Researcher: The target is the sulfur carrier protein CysO from Planctomycetia, and the binder is a nanobody, with each chain numbered sequentially.

Target sequence: MNLVIPTALRKHCDGRKQIELTASTVGDALEGIAKDYPELHAALIGPDGDVASHINLFVNDQNVRDLSGLQTVAGERDELLIVSALAGG

Starting design: QVQLQESGGGLVQAGGSLRLSCAASGSISDIITMGWYRQAPGKQREFVAISHFDRLVYAGSVKGRFTISRDNAKNTVYLQMNSLEPEDTAVYYCNVETDEGDYWGQGTQVTVSA

How does the starting design sit?

Modeller: All the structures and binding effects here are computational estimates that experiments would have to confirm. The nanobody's framework residues Tyr37, Gln44, Arg45 and Phe47 lie along the target's tail, Ala85 to Ala87, with Phe47 also resting on target Phe58 and Val83. CDR2 covers a hydrophobic strand surface around target Phe58 and Leu81 and reaches the acidic Glu79. CDR3 meets the target's Thr7, Arg10 and Lys17.

Researcher: The first variant combines V57L and E97R. Val57 rests on target Phe58 and Leu81, while Glu97 hydrogen-bonds to target Thr7 and forms a salt bridge with Arg10. What happens?

Modeller: Computed binding goes down, and no reliable pose emerges. An arginine facing target Arg10 could turn attraction into repulsion, though its effect can't be separated from the leucine's.

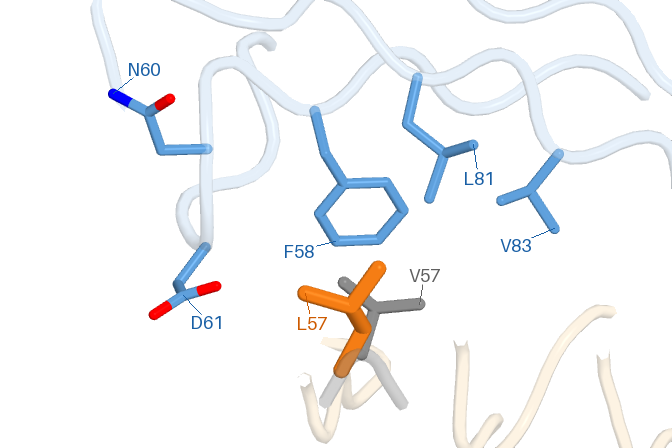
V57L is shown near target Phe58 and Leu81, with the old side chain gray, the new one orange and target residues blue. Only one of the repeated predictions is pictured each time, with dashes for its possible hydrogen bonds; a bond that most other predictions lack is treated as absent in the text.

Researcher: What about H52S with Y58W? His52 lies against target Val4 and Leu81, and the binder's Tyr58 only grazes target Phe58.

Modeller: The predicted effect is negative, with the binder's placement uncertain. Serine may cover too little of the hydrophobic patch, or tryptophan may be too bulky. The starting design remains the current lead.

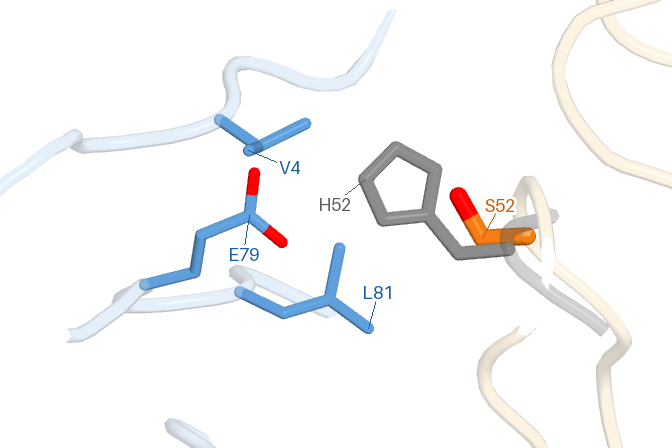
H52S is shown with target Val4, Glu79 and Leu81.

Researcher: Next come V57R and A59V. Val57 sits on target Phe58 and Leu81, and Ala59 has no lasting contact.

Modeller: The modelled interface improves greatly, and this becomes the current lead. Arg57 keeps that packing, hydrogen-bonds to the backbone of target Asn60 and forms salt bridges with Asp61 and Glu79. Arginine seems to suit a hydrophobic patch with an acidic rim, since its carbon chain can pack while its tip pairs with the acids. Val59 makes no steady contact, but an indirect contribution is possible. Elsewhere, binder Tyr37 gains packing on target Val83 and Ala85, and binder Gln44 bonds to target Ser53.

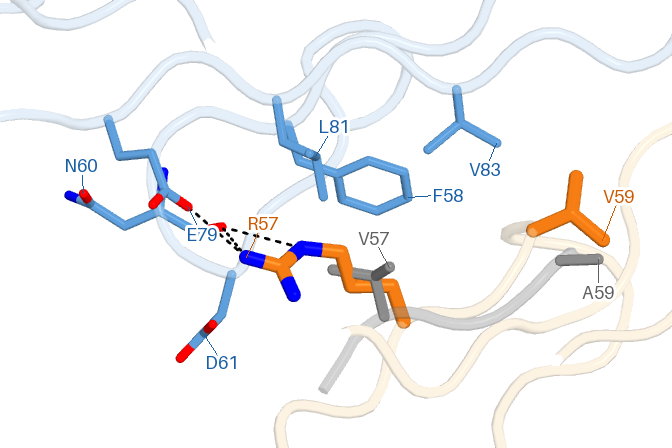
V57R and A59V are shown with target residues including Phe58, Asp61, Glu79 and Leu81.

Researcher: And I28L, in CDR1? Ile28 has no steady contact with the target.

Modeller: Computed binding is essentially unchanged. Leucine makes no steady contact either, which probably explains the indifference, and the current lead keeps Ile28.

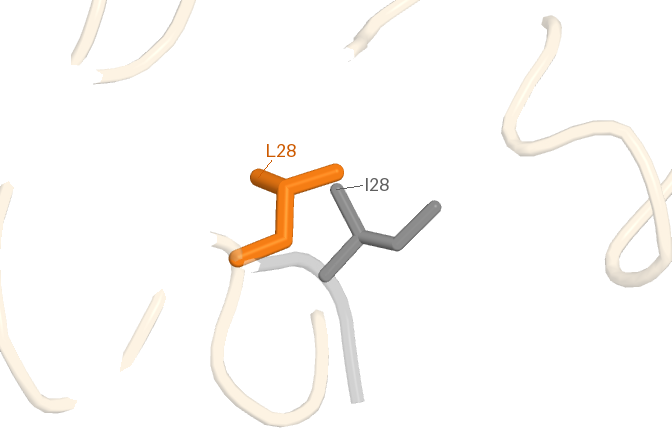
I28L is shown, with no target residue near enough to draw.

Researcher: In the current lead, His52 leans on target Leu81. What does H52R do?

Modeller: It brings a predicted gain and is carried forward. Arg52 still rests on target Leu81, and binder Arg45 gains a hydrogen bond to the backbone of target Ala85. Extra positive charge near the acidic rim might help, but Arg52 shows no salt bridge, so its own contacts don't explain the gain.

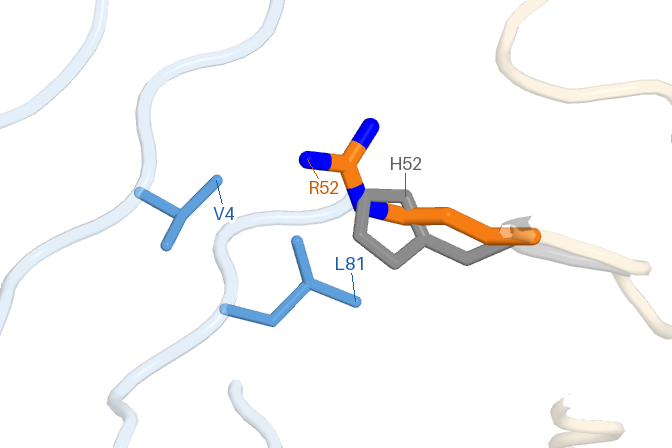
H52R is shown beside target Val4 and Leu81.

Researcher: Now E97D, E100H, G101A and D102N, all in CDR3. Glu97 touches target Pro6, bonds to Thr7 and pairs with Arg10. Glu100 and Gly101 brush target Thr7, and Asp102 lies against target Ala8.

Modeller: Computed binding goes up, making this the current lead. Asp97 gives up the salt bridge but keeps its bonds to target Thr7 and packs against the terminal Gly89. His100 and Ala101 stay marginal, and Asn102 skims the target's tail. Binder Tyr37 and Asn95 now bond to the backbone of target Gly89, and binder Arg45 to that of Leu86. A less acidic loop may accommodate the tail and its terminal carboxylate better, though no single change can take the credit.

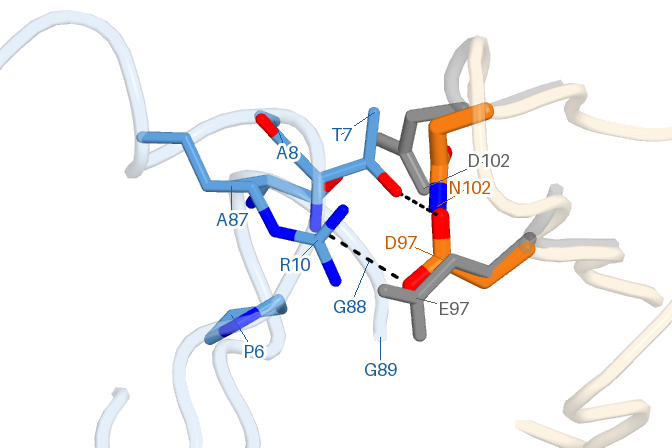
E97D and D102N are shown with target residues including Thr7, Arg10 and Gly89.

Researcher: How does Y58F fare? The binder's Tyr58 has only glancing contact with target Phe58 and Asn63.

Modeller: There is a large predicted loss. The phenylalanine makes the same faint contacts, so these offer no explanation. The missing hydroxyl may matter for the binder's own shape.

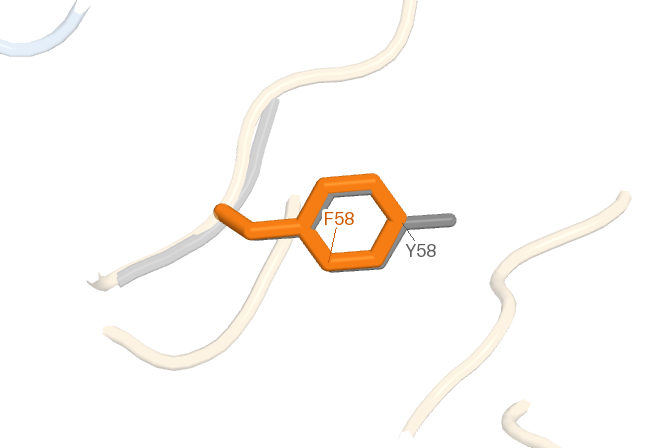
Y58F is shown, with no target residue close enough to appear.

Researcher: Arg55 forms salt bridges with target Asp61 and Glu79. What follows from R55F?

Modeller: The modelled interface deteriorates sharply. Phe55 finds no stable contact, and binder Tyr37 and Arg45 lose their hydrogen bonds to the target's tail. A neutral ring can't replace the charge pairing, and since this change comes alone, it is good evidence that the acidic rim favors a positive partner.

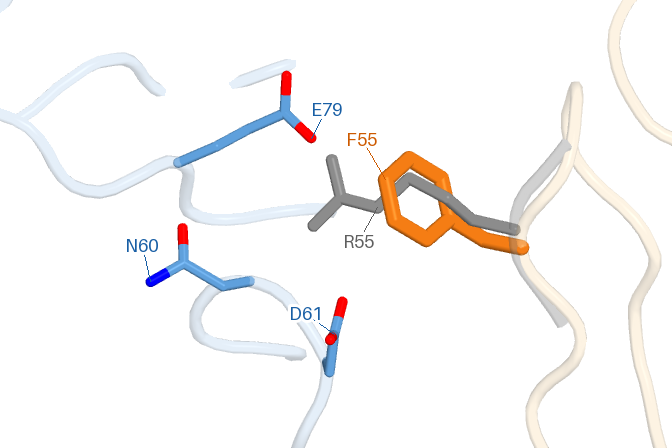
R55F is shown with target Asn60, Asp61 and Glu79.

Researcher: Take R52Y with R57F. Both arginines lie on target Leu81, and Arg57 also engages target Phe58, Asn60, Asp61 and Glu79.

Modeller: Computed binding falls a long way. Both rings pack on target Leu81, and Phe57 also touches target Phe58 and Asp61. But the polar bonds from position 57 vanish, as do the tail bonds of binder Tyr37 and Arg45. Hydrophobic cover alone appears insufficient.

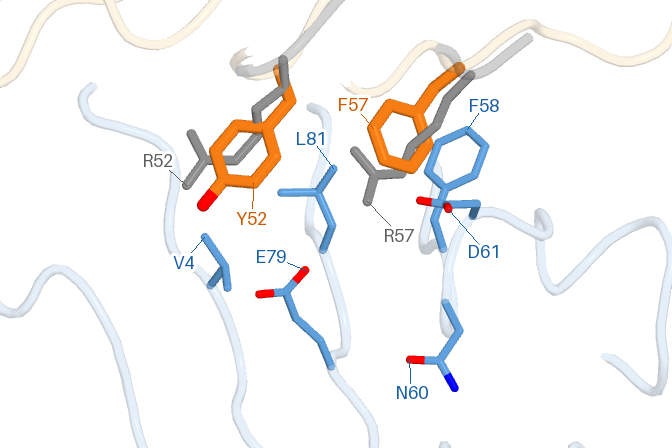
R57F and R52Y are shown with target residues including Phe58, Asp61, Glu79 and Leu81.

Researcher: Another variant has R52E, R55Y, R57H and A101L. Those arginines span target Leu81 and the acidic rim, while Ala101 just brushes target Thr7.

Modeller: The predicted effect is strongly negative, and the binder has no dependable pose. Removing these positive charges and adding a negative one near target Asp61 and Glu79 is a plausible cause, though the individual shares are unknown.

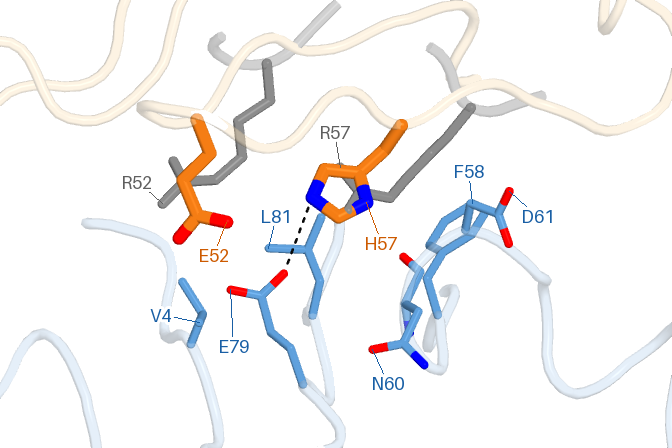
R57H and R52E are shown with target residues including Asp61, Glu79 and Leu81.

Researcher: What of T33G, I50T, R52Y and R57V? Thr33 rests on target Gly89, and Ile50 grazes target Leu81, Val83 and Gly89. Arg52 sits on target Leu81, and Arg57 spans the patch and its rim.

Modeller: A heavy predicted loss results. Gly33 loses contact, Thr50 only skims target Val83, and Tyr52 stays on Leu81. Val57 touches target Phe58 and Asp61 without any salt bridge. Weaker charge pairing and less support for the tail could both contribute.

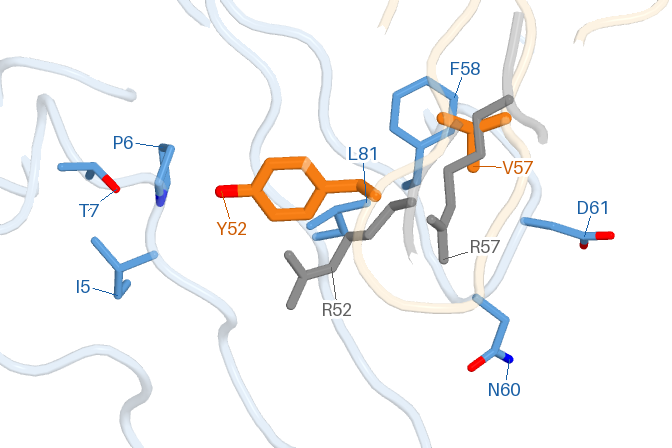
R57V and R52Y are shown with target residues including Phe58, Asp61 and Leu81.

Researcher: Then there are T33P, R55K, Y58G and D97Q. Thr33 and Asp97 touch target Gly89, Asp97 bonds to target Thr7, Arg55 pairs with the rim, and Tyr58 makes little contact.

Modeller: Computed binding drops steeply, leaving no trustworthy pose to inspect. Proline and glycine could each disturb the binder's backbone. Lysine keeps the charge at 55, but this mixture can't tell us whether it would serve.

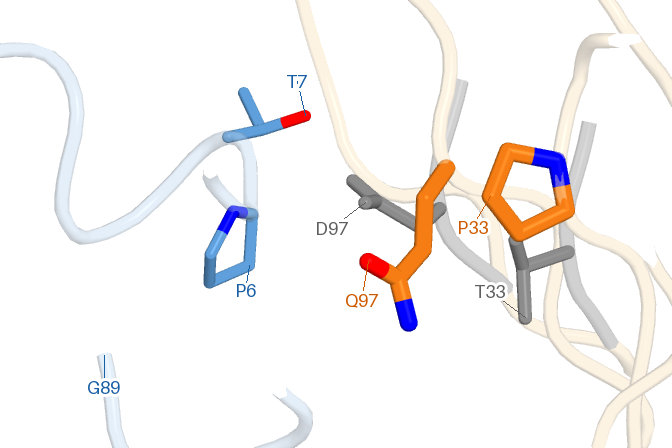
D97Q and T33P are shown with target Pro6, Thr7 and Gly89.

Researcher: And Y58G alone, removing the ring that grazes target Phe58 and Asn63?

Modeller: The modelled interface deteriorates markedly. Gly58 has no steady contact. Binder Arg52 gains a salt bridge with target Glu79 and binder Val59 reaches target Phe58, yet Tyr37 and Arg45 lose their bonds to the tail. Together with Y58F, this suggests that the tyrosine helps shape the binding surface.

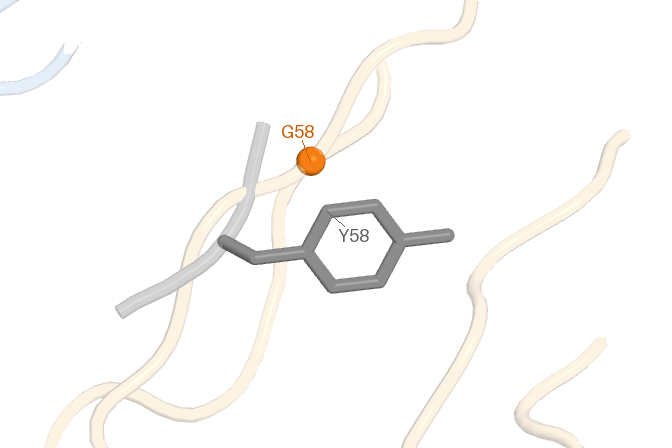
Y58G is shown, with no target residue within drawing range.

Researcher: Asn95 hydrogen-bonds to the backbone of target Gly89. What is the effect of N95L?

Modeller: It is predicted to be strongly negative. Leu95 packs on target Gly88, but its side chain can't hydrogen-bond. Binder Arg45 also loses its tail bonds, and binder Lys63 its salt bridge with target Asp66. Glycine offers mostly backbone, so a polar partner probably holds it better than a similarly sized hydrophobic one.

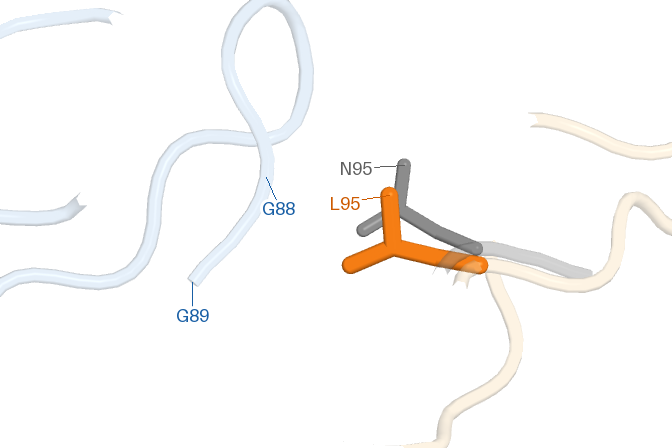
N95L is shown beside target Gly88 and Gly89.

Researcher: How about T98Y and D99Q? Thr98's backbone bonds to target Thr7, while Asp99 bonds through its backbone to target Arg10 and pairs with Lys17.

Modeller: Computed binding goes down. Neither new residue holds a contact, and binder Asn95 loses its bond to target Gly89. Glutamine lacks the charge that suits target Lys17, and the lost backbone bonds suggest that the loop shifts.

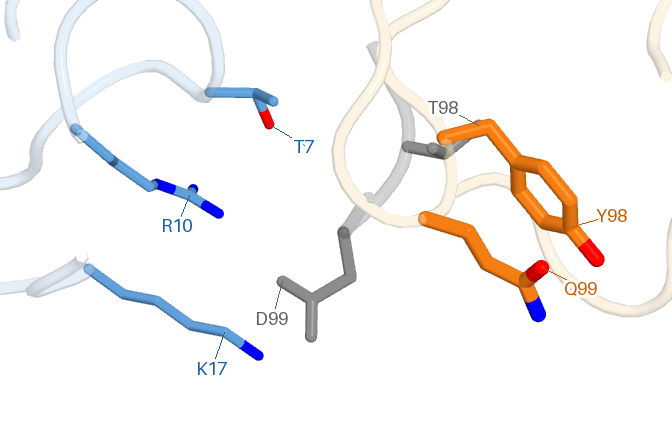
D99Q and T98Y are shown with target Thr7, Arg10 and Lys17.

Researcher: Consider R52H with R57L. Arg52 touches target Leu81, and Arg57 joins the hydrophobic patch to the acidic rim.

Modeller: The predicted loss is large. His52 stays on target Leu81, while Leu57 packs on target Phe58 and Asp61 with no polar bonds. The tail bonds of binder Tyr37 and Arg45 go too. Reversing the earlier H52R gain may account for part of this, and losing Arg57's charge for more.

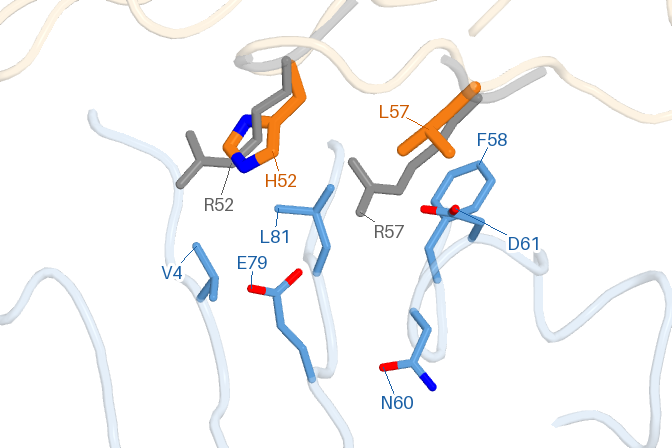
R57L and R52H are shown with target residues including Phe58, Asp61, Glu79 and Leu81.

Researcher: What about R57H with N102L? Arg57 has its packing and salt bridges, and Asn102 skims target Ala87 to Gly89.

Modeller: The modelled interface deteriorates badly. His57 keeps the packing and hydrogen-bonds to target Asp61, but the salt bridges disappear. Leu102 lies on target Ala8. Binder Trp104 gains a bond to the backbone of target Ala87, while Tyr37 and Arg45 lose theirs to the tail. A short, mostly neutral histidine seems a poor substitute for arginine, although Leu102 may share the blame.

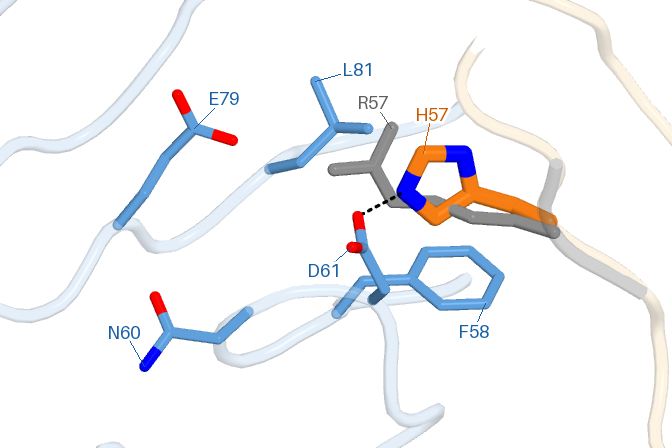
R57H is shown with target Phe58, Asn60, Asp61, Glu79 and Leu81.

Researcher: Which design comes out best overall?

Modeller: The one carrying H52R, V57R, A59V, E97D, E100H, G101A and D102N. Its computed binding is far above that of the start, and its modelled interface is confident.

Final design: QVQLQESGGGLVQAGGSLRLSCAASGSISDIITMGWYRQAPGKQREFVAISRFDRLRYVGSVKGRFTISRDNAKNTVYLQMNSLEPEDTAVYYCNVDTDHANYWGQGTQVTVSA

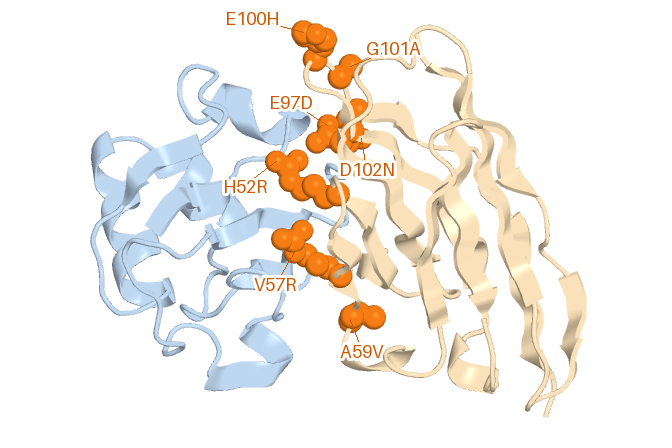
The final complex is shown with the target pale blue, the binder pale orange and the changed side chains as orange spheres.

Researcher: So what does this target want from a binder?

Modeller: The predictions favor long, positive side chains in CDR2. Arg55 and Arg57 pair with target Asp61 and Glu79, Arg57 also covers target Phe58 and Leu81, and Arg52 rests on Leu81. Binder Phe47 and Tyr37 supply aromatic packing around target Val83.

They also favor hydrogen-bonding partners for the backbone of the target's tail, provided by binder Tyr37, Arg45 and Asn95. In CDR3, they favor Asp97 and Thr98 against target Thr7, and an acid at 99 for target Lys17.

The changes to avoid, on these estimates, are neutral replacements for the CDR2 arginines, a hydrophobic residue at 95, and loss of binder Tyr58, which matters despite its faint contact. The evidence is most direct at 52, 55, 58 and 95, where changes are made singly, while the case for 57 and 97 to 99 rests on combined variants.